Minibinder variants against ribosomal protein uS5

The surface this binder covers is a stretch of β-sheet rich in leucine and valine, bordered by helices bearing charged side chains and by a glycine-rich loop. It belongs to small ribosomal subunit protein uS5 from Anaplasma marginale. The binder, a 66-residue minibinder, meets it with its second and third helices.

Target sequence: MSVDKKPRAAHDSHDLSELLVSVRRVSKVVKGGRRFSFSVLVVVGDEKGRVGCGMGKHAEVSEAKIKAVNAAKKSMIRVYLRESRTLHHDVEAKFCASRVVLRSARVGTGIIAGGSVRAVFEVLGVQDVVAKIIGSSNPHSVIYAVFAAFKNMLSPKQVAGKRSRKVGEVIENR

Starting binder sequence: DEARFRAFMRLVKRAMRLAREKGDPELYDYMAYVFNAAKNGSPEQQALLVGMNAEHVARRVERLLQ

Co-folded model of the target and the binder:
Amino acid sequence: MSVDKKPRAAHDSHDLSELLVSVRRVSKVVKGGRRFSFSVLVVVGDEKGRVGCGMGKHAEVSEAKIKAVNAAKKSMIRVYLRESRTLHHDVEAKFCASRVVLRSARVGTGIIAGGSVRAVFEVLGVQDVVAKIIGSSNPHSVIYAVFAAFKNMLSPKQVAGKRSRKVGEVIENR
Amino acid sequence: DEARFRAFMRLVKRAMRLAREKGDPELYDYMAYVFNAAKNGSPEQQALLVGMNAEHVARRVERLLQ
């Protein structure tokens, strides 16, 4: 039996936190009339810098949740945190009618994020962050805008290089 | 179950009060969103919300009491 076989950390679901962001009953026009289903949006994360979001639809809410969680797990990304606490730099992004601005913050600030955005930071494991939502506060638009912002974030090595190039630009301990 | 749901609703209301006292309107809005989703939801939606979010609400209340 080989000890060299890598454990698959992606299968360790015991470390994942899951939060329901939104559950809504939706209707569809189908052959024969209207049908109702549930649309579920969740965020998942390990509270150590990995986070994902996913949506699922199904006639039964439990099945919609299963679909949403599975989609969230497939979309998981790594967000590099400064001091295992906050963001390395400020970032913003748009998705649909929502724009989000995410800022690093000082020790003790806490998570300053309203509405559905807060759920993302809760499962991400960030301790100090400020998030501002501009435009639509629709959970789907806002959550995907946050993930777009995360995907635009520079690695710690790139941040260090950028700080050297921009004398006086400081992502202050906010 | 009914007891878990009632306990969850009390906890969310407490989180809302604490957020207001601490001057954190964003946390208040989040907890109010959770409260209203639970209050207006079907039994299935209520069970899902409690099952997925109760631990995080409890941890948030605990942090607010510090």
């Amino acid at each position: 039996m080989s000890v060299d076989k890598k454990p698959r950390a992606a299968h360790d679901s015991h470390d994942l936190s899951e939060l329901l962001v939104s559950v809504r009953r939706v209707s569809k026009v189908v052959k024969g009339g209207r049908r109702f289903s549930f649309s579920v949006l969740v965020v998942v994360g390990d509270e150590k810098g990995r986070v994902g979001c996913g949506m699922g639809k199904h006639a039964e809410v439990s099945e919609a949740k299963i679909k949403a969680v599975n989609a969230a797990k497939k979309s998981m990304i790594r967000v590099y945190l400064r001091e295992s606490r906050t963001l390395h730099h400020d970032v913003e992004a748009k998705f649909c009618a929502s724009r989000v601005v995410l800022r690093s913050a000082r020790v003790g600030t806490g998570i300053i994020a309203g509405g559905s955005v807060r759920a993302v930071f809760e499962v991400l494991g960030v301790q100090d962050v400020v998030a501002k939502i501009i435009g639509s506060s629709n959970p789907h638009s806002v959550i995907y805008a946050v993930f777009a912002a995360f995907k635009n974030m520079l690695s710690p090595k790139q941040v260090a290089g950028k700080r050297s190039r921009k004398v006086g630009e400081v992502i202050e301990n906010r | 179950d009914e007891a878990r749901f009632r306990a969850f609703m009390r906890l969310v209301k407490r989180a809302m009060r604490l957020a207001r006292e601490k001057g954190d309107p964003e946390l208040y809005d989040y907890m109010a969103y959770v409260f209203n989703a639970a209050k207006n939801g079907s039994p299935e939606q209520q069970a899902l919300l409690v099952g997925m979010n109760a631990e995080h609400v409890a941890r948030r209340v605990e942090r607010l009491l510090q």

Every structure and every change in binding described here is a computed prediction, with no measurement behind it. Each trial makes a mutation in the binder and is compared with the reference, the best design so far, which at first is the starting design.

1. Would p.His56Phe, which replaces a helix 3 histidine lying against the target's Leu19 and Glu122, disrupt binding? Yes, predicted binding is weaker, and the reference stays. The variant cannot be placed with confidence, so its contacts are unknown. Phenylalanine keeps a flat ring but has no polar nitrogens, which probably makes it a poorer neighbour for a glutamate.

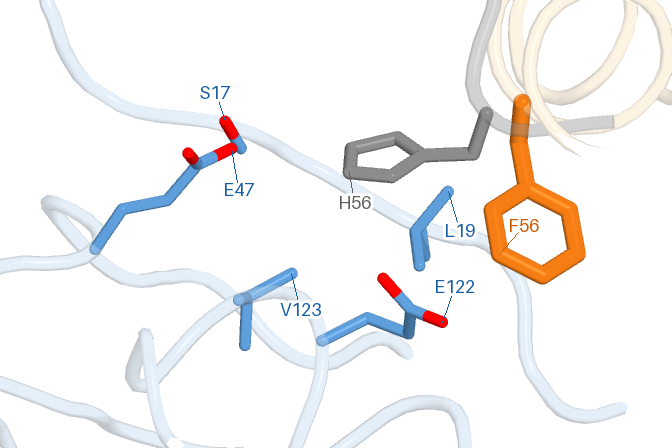
Close-up of p.His56Phe with target Leu19, Glu47 and Glu122, showing the old side chain in gray, the new one in orange and target residues in blue. These views use one predicted model apiece and draw its polar contacts as dashes; only those that persist from model to model count as bonds in the text.

2. Does binding survive p.Met52Arg intact, given that this helix 3 methionine nestles among the target's Glu18, Leu20, Val42 and Lys65? No, it is predicted to weaken greatly, and methionine is kept. No dependable model of the complex emerges. The likely trouble is a positive charge pushed between hydrophobic side chains and next to a lysine.

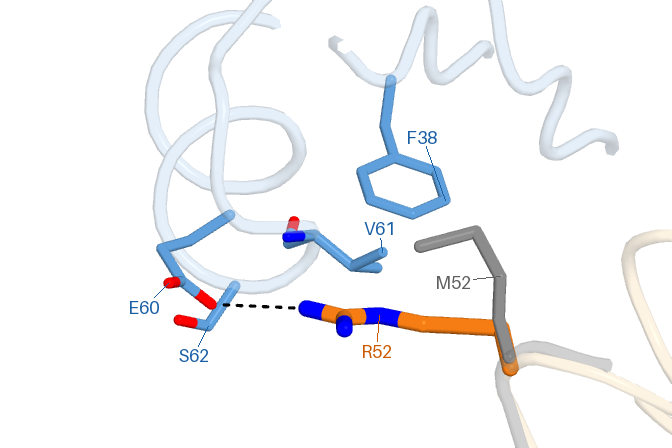
The site of p.Met52Arg with target Phe38, Glu60 and Val61, the old binder overlaid on the new pose.

3. How is binding affected by p.Glu44Trp, at a helix 3 glutamate that touches the target's Val61? Negatively, and by a large predicted margin, so the mutation is dropped. Where the tryptophan would sit is uncertain. A hydrophobic ring might seem a good partner for valine, but it may be too bulky here, or the glutamate's charge may matter in a way this contact does not reveal.

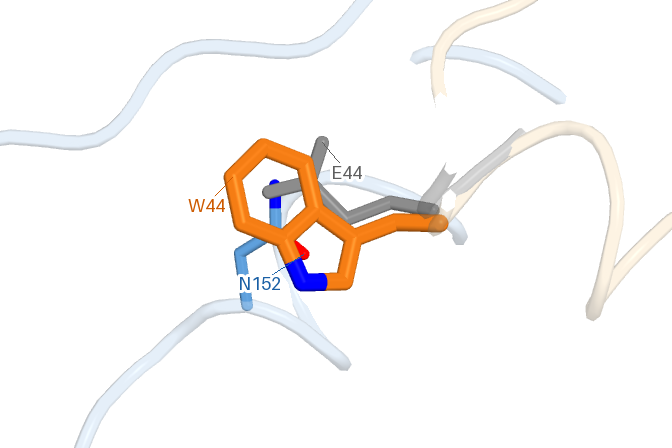
The site of p.Glu44Trp with target Asn152, the old binder overlaid on the new pose.

4. Would p.Tyr30Arg, at a helix 2 tyrosine resting against the target's Arg118, be considered an affinity-maturing change? No, it sharply erodes predicted affinity, and tyrosine stays. The binder's position becomes too uncertain to read contacts from. An aromatic ring can lie comfortably along an arginine, whereas another arginine would presumably bring repulsion in place of that packing.

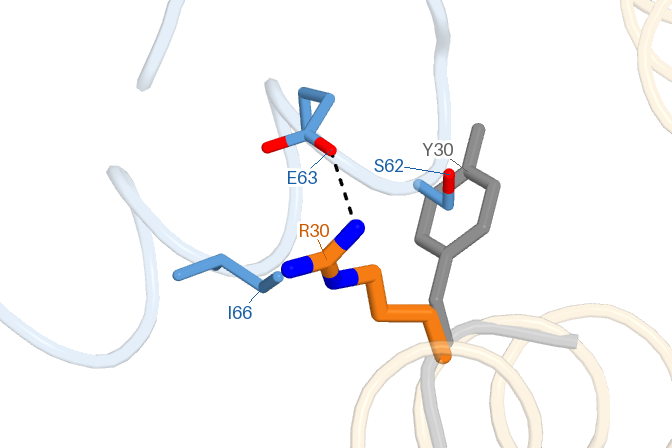
The site of p.Tyr30Arg with target Ser62, Glu63 and Ile66, the old binder overlaid on the new pose.

5. Would p.Met52Phe, at the methionine surrounded by the target's Glu18, Leu20, Val42 and Lys65, disrupt binding? Yes, modelled binding is severely disrupted, and the reference is unchanged. No reliable contacts can be assigned. Since a hydrophobic replacement fares badly as well as a charged one, the site probably depends on methionine's slim, flexible shape, which a rigid ring cannot copy.

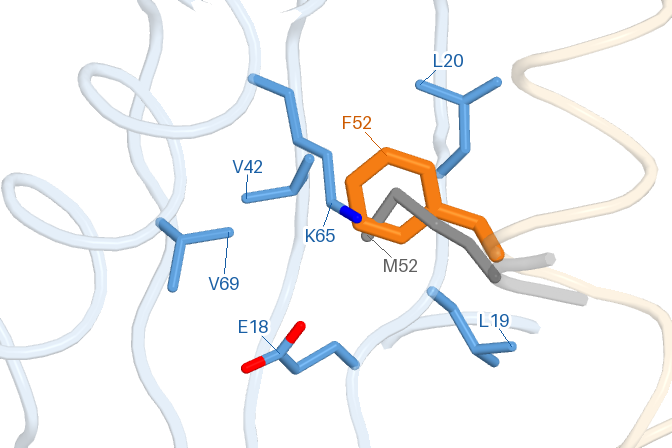
Close-up of p.Met52Phe with target Glu18, Leu20, Val42 and Lys65.

6. Does binding survive p.Tyr30Ala intact, with a methyl group replacing the ring that meets the target's Arg118? No, it weakens greatly in the prediction, and the mutation is set aside. The variant has no well-defined place on the target. Alanine adds no charge, so the loss of the tyrosine itself is the simplest explanation covering both substitutions at this position.

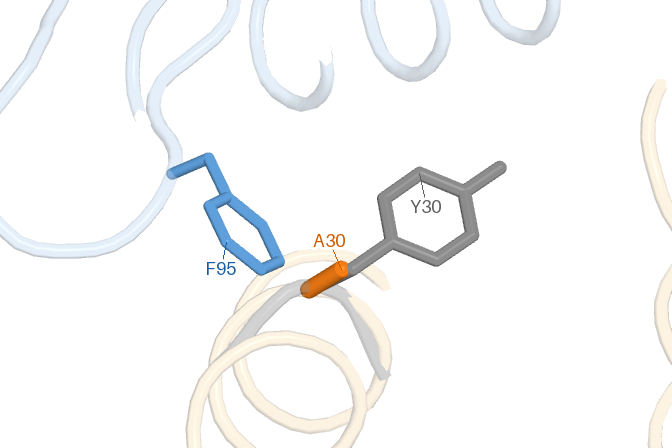
The site of p.Tyr30Ala with target Phe95, the old binder overlaid on the new pose.

7. How is binding affected by p.Asn53Arg, at a helix 3 asparagine that touches the target's Leu20 and hydrogen-bonds to its backbone? Very negatively, according to the prediction, so asparagine remains. The resulting arrangement is unreliable. A hydrogen bond to a strand's backbone demands a precise distance and angle, and the much longer arginine probably overshoots.

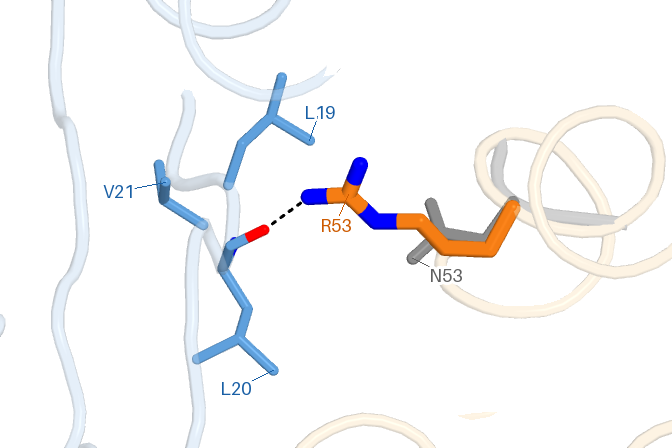
The site of p.Asn53Arg with target Leu19, Leu20 and Val21, the old binder overlaid on the new pose.

8. Would p.Asn53Lys, at the same asparagine bonded to the backbone of the target's Leu20, count as an affinity-maturing change? No, computed affinity falls steeply, and the reference holds. Again the complex is too uncertain to describe. Lysine and arginine can both donate hydrogen bonds, yet both are long and positive, suggesting that this spot needs a short, neutral polar group.

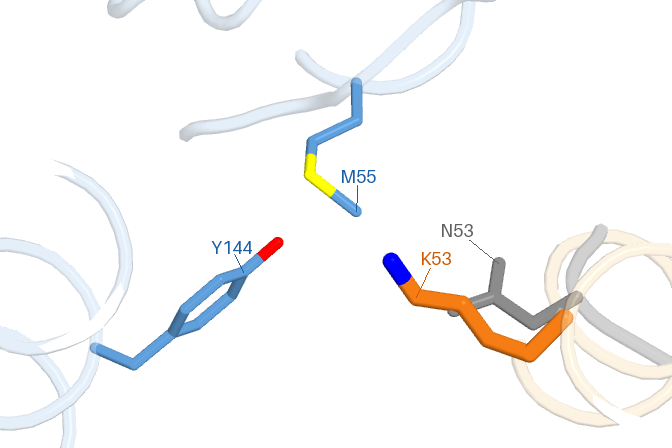
The site of p.Asn53Lys with target Met55 and Tyr144, the old binder overlaid on the new pose.

9. Would p.Arg60Glu disrupt binding, given that this helix 3 arginine forms a salt bridge with the target's Glu122 but also lies near its like-charged Arg118? Yes, the predicted disruption is large, and arginine is retained. No trustworthy placement is found. Reversing the charge could relieve repulsion from Arg118, but it would also turn the attraction to Glu122 into repulsion, and that pairing appears to matter more.

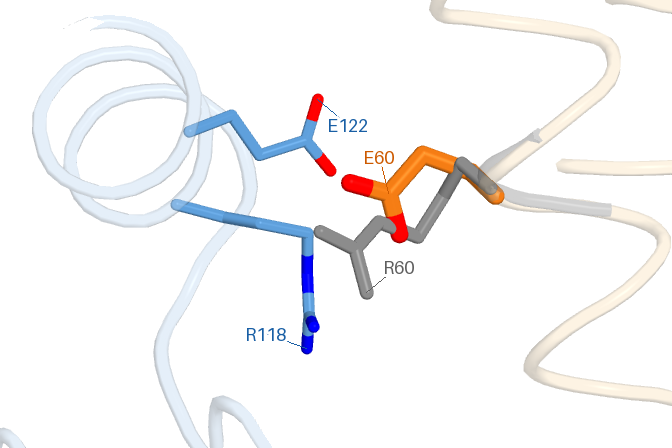
The site of p.Arg60Glu with target Arg118 and Glu122, the old binder overlaid on the new pose.

10. Does binding survive p.Glu26Gly intact, at a helix 2 glutamate that leans on Ile112 in the target's loop? Yes, and it is predicted to improve, making this variant the reference. Gly26 only grazes the target's Ile111, Ala113 and Arg118, while the binder's Asp24 gains a salt bridge with Arg118. Glycine offers almost no surface of its own, so the benefit probably comes from removing a side chain too long for the space, perhaps helped by the new bridge.

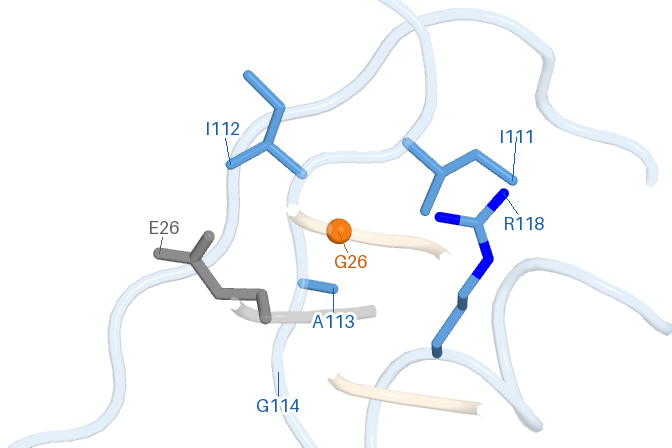
Close-up of p.Glu26Gly with target Ile111, Ile112, Ala113 and Arg118.

11. How is binding affected by p.Arg59Asn, at a helix 3 arginine that forms a salt bridge with the target's Glu47? Negatively, in the model, so the p.Glu26Gly design remains the reference. Asn59 touches the target's Lys5 instead. Elsewhere, binder Tyr30 and Tyr33 gain contact with target Gly115 and Pro139 respectively, binder Asn53 loses touch with target Leu19, and binder Glu55 comes near the like-charged target Asp4. The lost bridge and new repulsion plausibly outweigh the added packing.

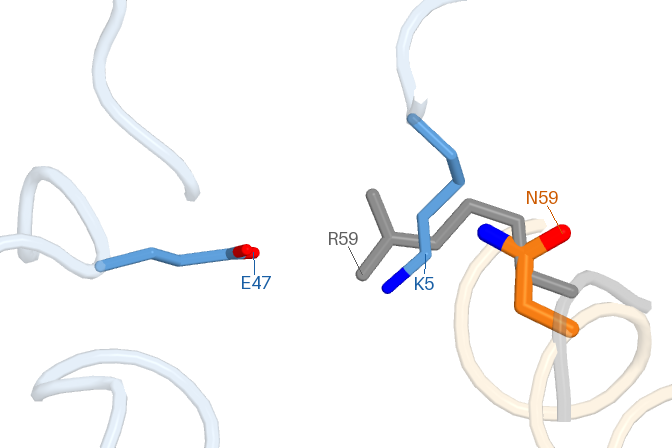
Close-up of p.Arg59Asn with target Lys5 and Glu47.

12. Would p.Gly26Asp, at the glycine that just brushes the target's Ile111, Ala113 and Arg118, be considered an affinity-maturing change? Yes, predicted affinity rises greatly, and this becomes the reference. Asp26 sits against the target's Ile112 and Ala113, and binder Asp29 gains a hydrogen bond to the backbone of target Gly115, although binder Asp24 loses its bridge to Arg118. Aspartate has the charge of the original glutamate but is a carbon shorter. Length therefore seems decisive, with aspartate reaching the loop without crowding it.

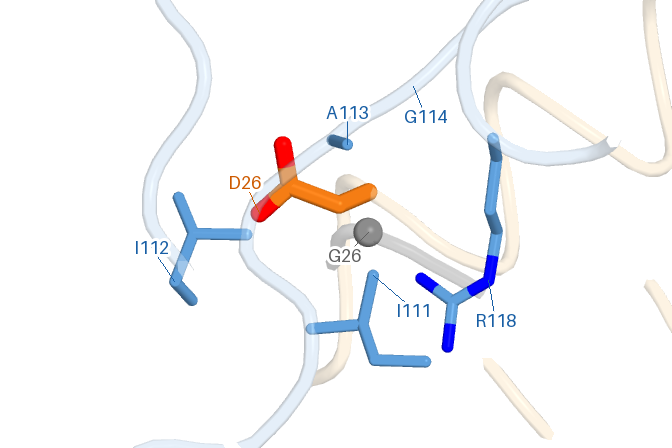
Close-up of p.Gly26Asp with target Ile112, Ala113, Gly114 and Arg118.

13. Would p.His56Gln, at the histidine beside the target's Leu19 and Glu122, disrupt binding? Yes, binding is expected to suffer badly, and histidine is kept. The model leaves the new contacts unresolved. Glutamine offers polarity without a ring, and phenylalanine a ring without polarity, so the site may need the combination that histidine supplies.

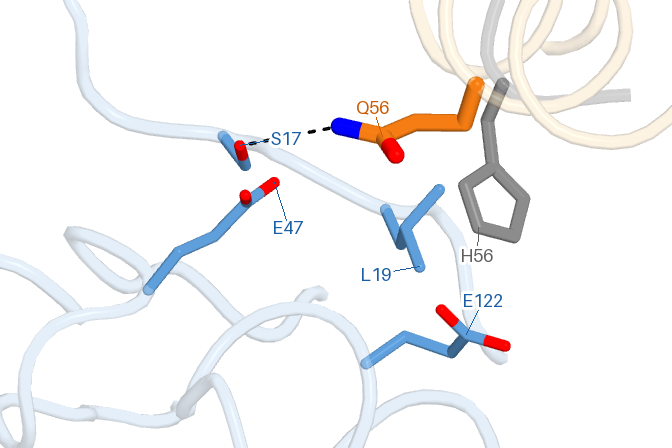
Close-up of p.His56Gln with target Ser17, Leu19, Glu47 and Glu122.

14. Does binding survive p.Leu48Asp intact, at a helix 3 leucine set among the target's Leu20, Val23, Val40, Val61 and Lys65? No, computed binding weakens drastically, and leucine stays. The variant finds no convincing position on the target. Aspartate would cover less of this hydrophobic patch, and stripping water from its charge probably costs more than the nearby lysine could repay.

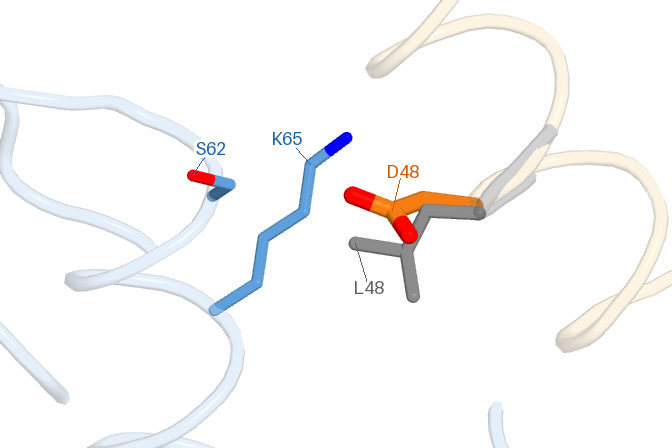
The site of p.Leu48Asp with target Ser62 and Lys65, the old binder overlaid on the new pose.

15. How is binding affected by p.Glu44Ile, at the glutamate that in the current reference touches the target's Phe38 and Val61? Negatively, with a large predicted loss, so the reference stands. The isoleucine's contacts cannot be established, and the glutamate's hydrophobic neighbours do not explain the result. With tryptophan also faring badly, a polar or charged side chain may be needed here.

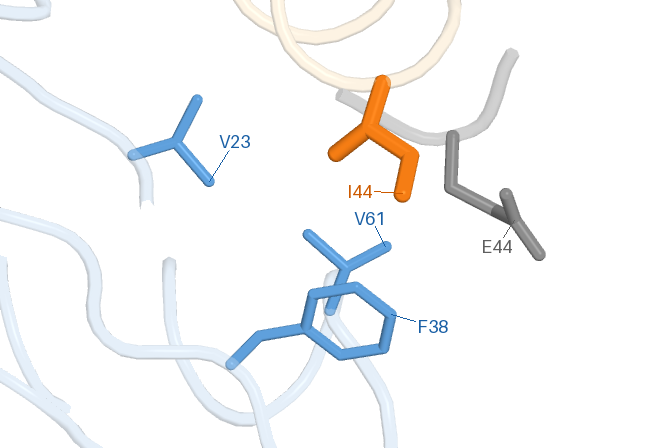
Close-up of p.Glu44Ile with target Val23, Phe38 and Val61.

16. Would p.Gly51Glu, at a helix 3 glycine with no consistent contact with the target, count as an affinity-maturing change? Yes, it matures predicted affinity and is carried into the reference. Glu51 forms a salt bridge with the target's Lys65, while the hydrogen bond from binder Asp29 to target Gly115 disappears. The new charge pair is the likely source of the gain, and replacing flexible glycine may also steady the helix.

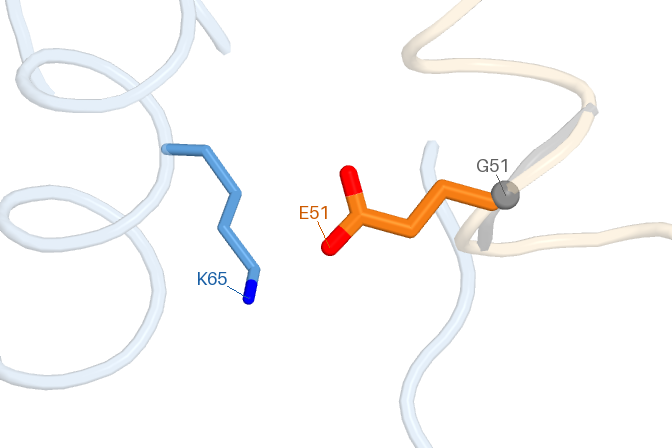
Close-up of p.Gly51Glu with target Lys65.

17. Would p.Leu49Trp, at a helix 3 leucine in contact with the target's Leu20, disrupt binding? No, it enhances modelled binding, and the variant becomes the reference. Trp49 still meets Leu20 and extends along the target strand to Val21 and Val23. Binder His56 gains a hydrogen bond to target Glu122, while binder Gln45 loses its bond to the backbone of Val23. The broad indole ring probably helps by covering hydrophobic surface beyond leucine's reach.

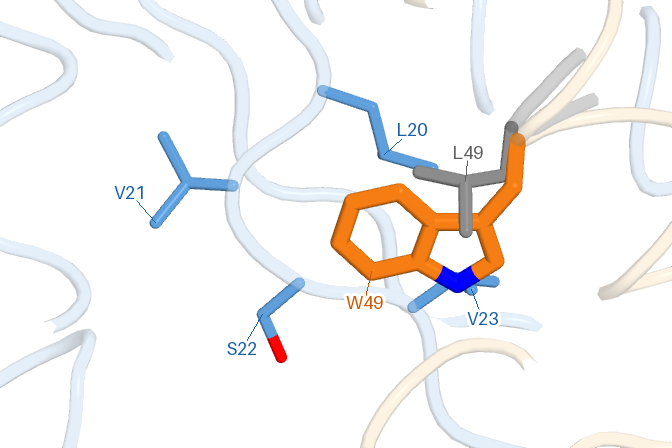
Close-up of p.Leu49Trp with target Leu20, Val21, Ser22 and Val23.

The best design overall is p.Glu26Asp/p.Leu49Trp/p.Gly51Glu relative to the start. It is predicted to bind far better than the starting design, and its interface is modelled with confidence.

Final binder sequence: DEARFRAFMRLVKRAMRLAREKGDPDLYDYMAYVFNAAKNGSPEQQALWVEMNAEHVARRVERLLQ

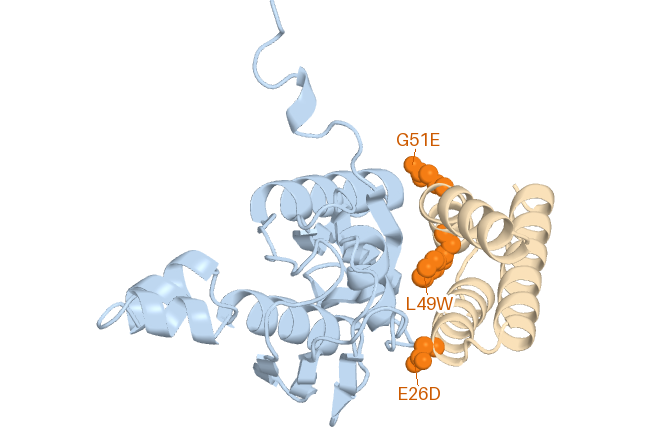
The whole final complex, with the target pale blue, the binder pale orange and the side chains that differ from the start as orange spheres.

What, then, does this target want from a binder? The predictions favor a hydrophobic centre on helix 3, laid over the target's sheet around Leu20: leucine at binder position 48, a broad aromatic ring at 49 and flexible methionine at 52. Beside these they favor the short Asn53 for bonding to the target's backbone, and the polar ring of His56 against target Leu19 and Glu122. Around that centre they favor complementary charges, with binder Glu51, Arg59 and Arg60 suited to target Lys65, Glu47 and Glu122 respectively, although the Arg59 bridge is not among the final model's contacts. On helix 2 they favor a short aspartate at 26 against the target's loop and tyrosine at 30 against its Arg118.

The predictions disfavor aspartate at binder position 48, arginine or a rigid ring at 52, and long positive side chains at 53. They also argue against giving up Tyr30, His56 or the positive charges at 59 and 60, and against making Glu44 hydrophobic, however well its neighbours on the target might seem to suit that change.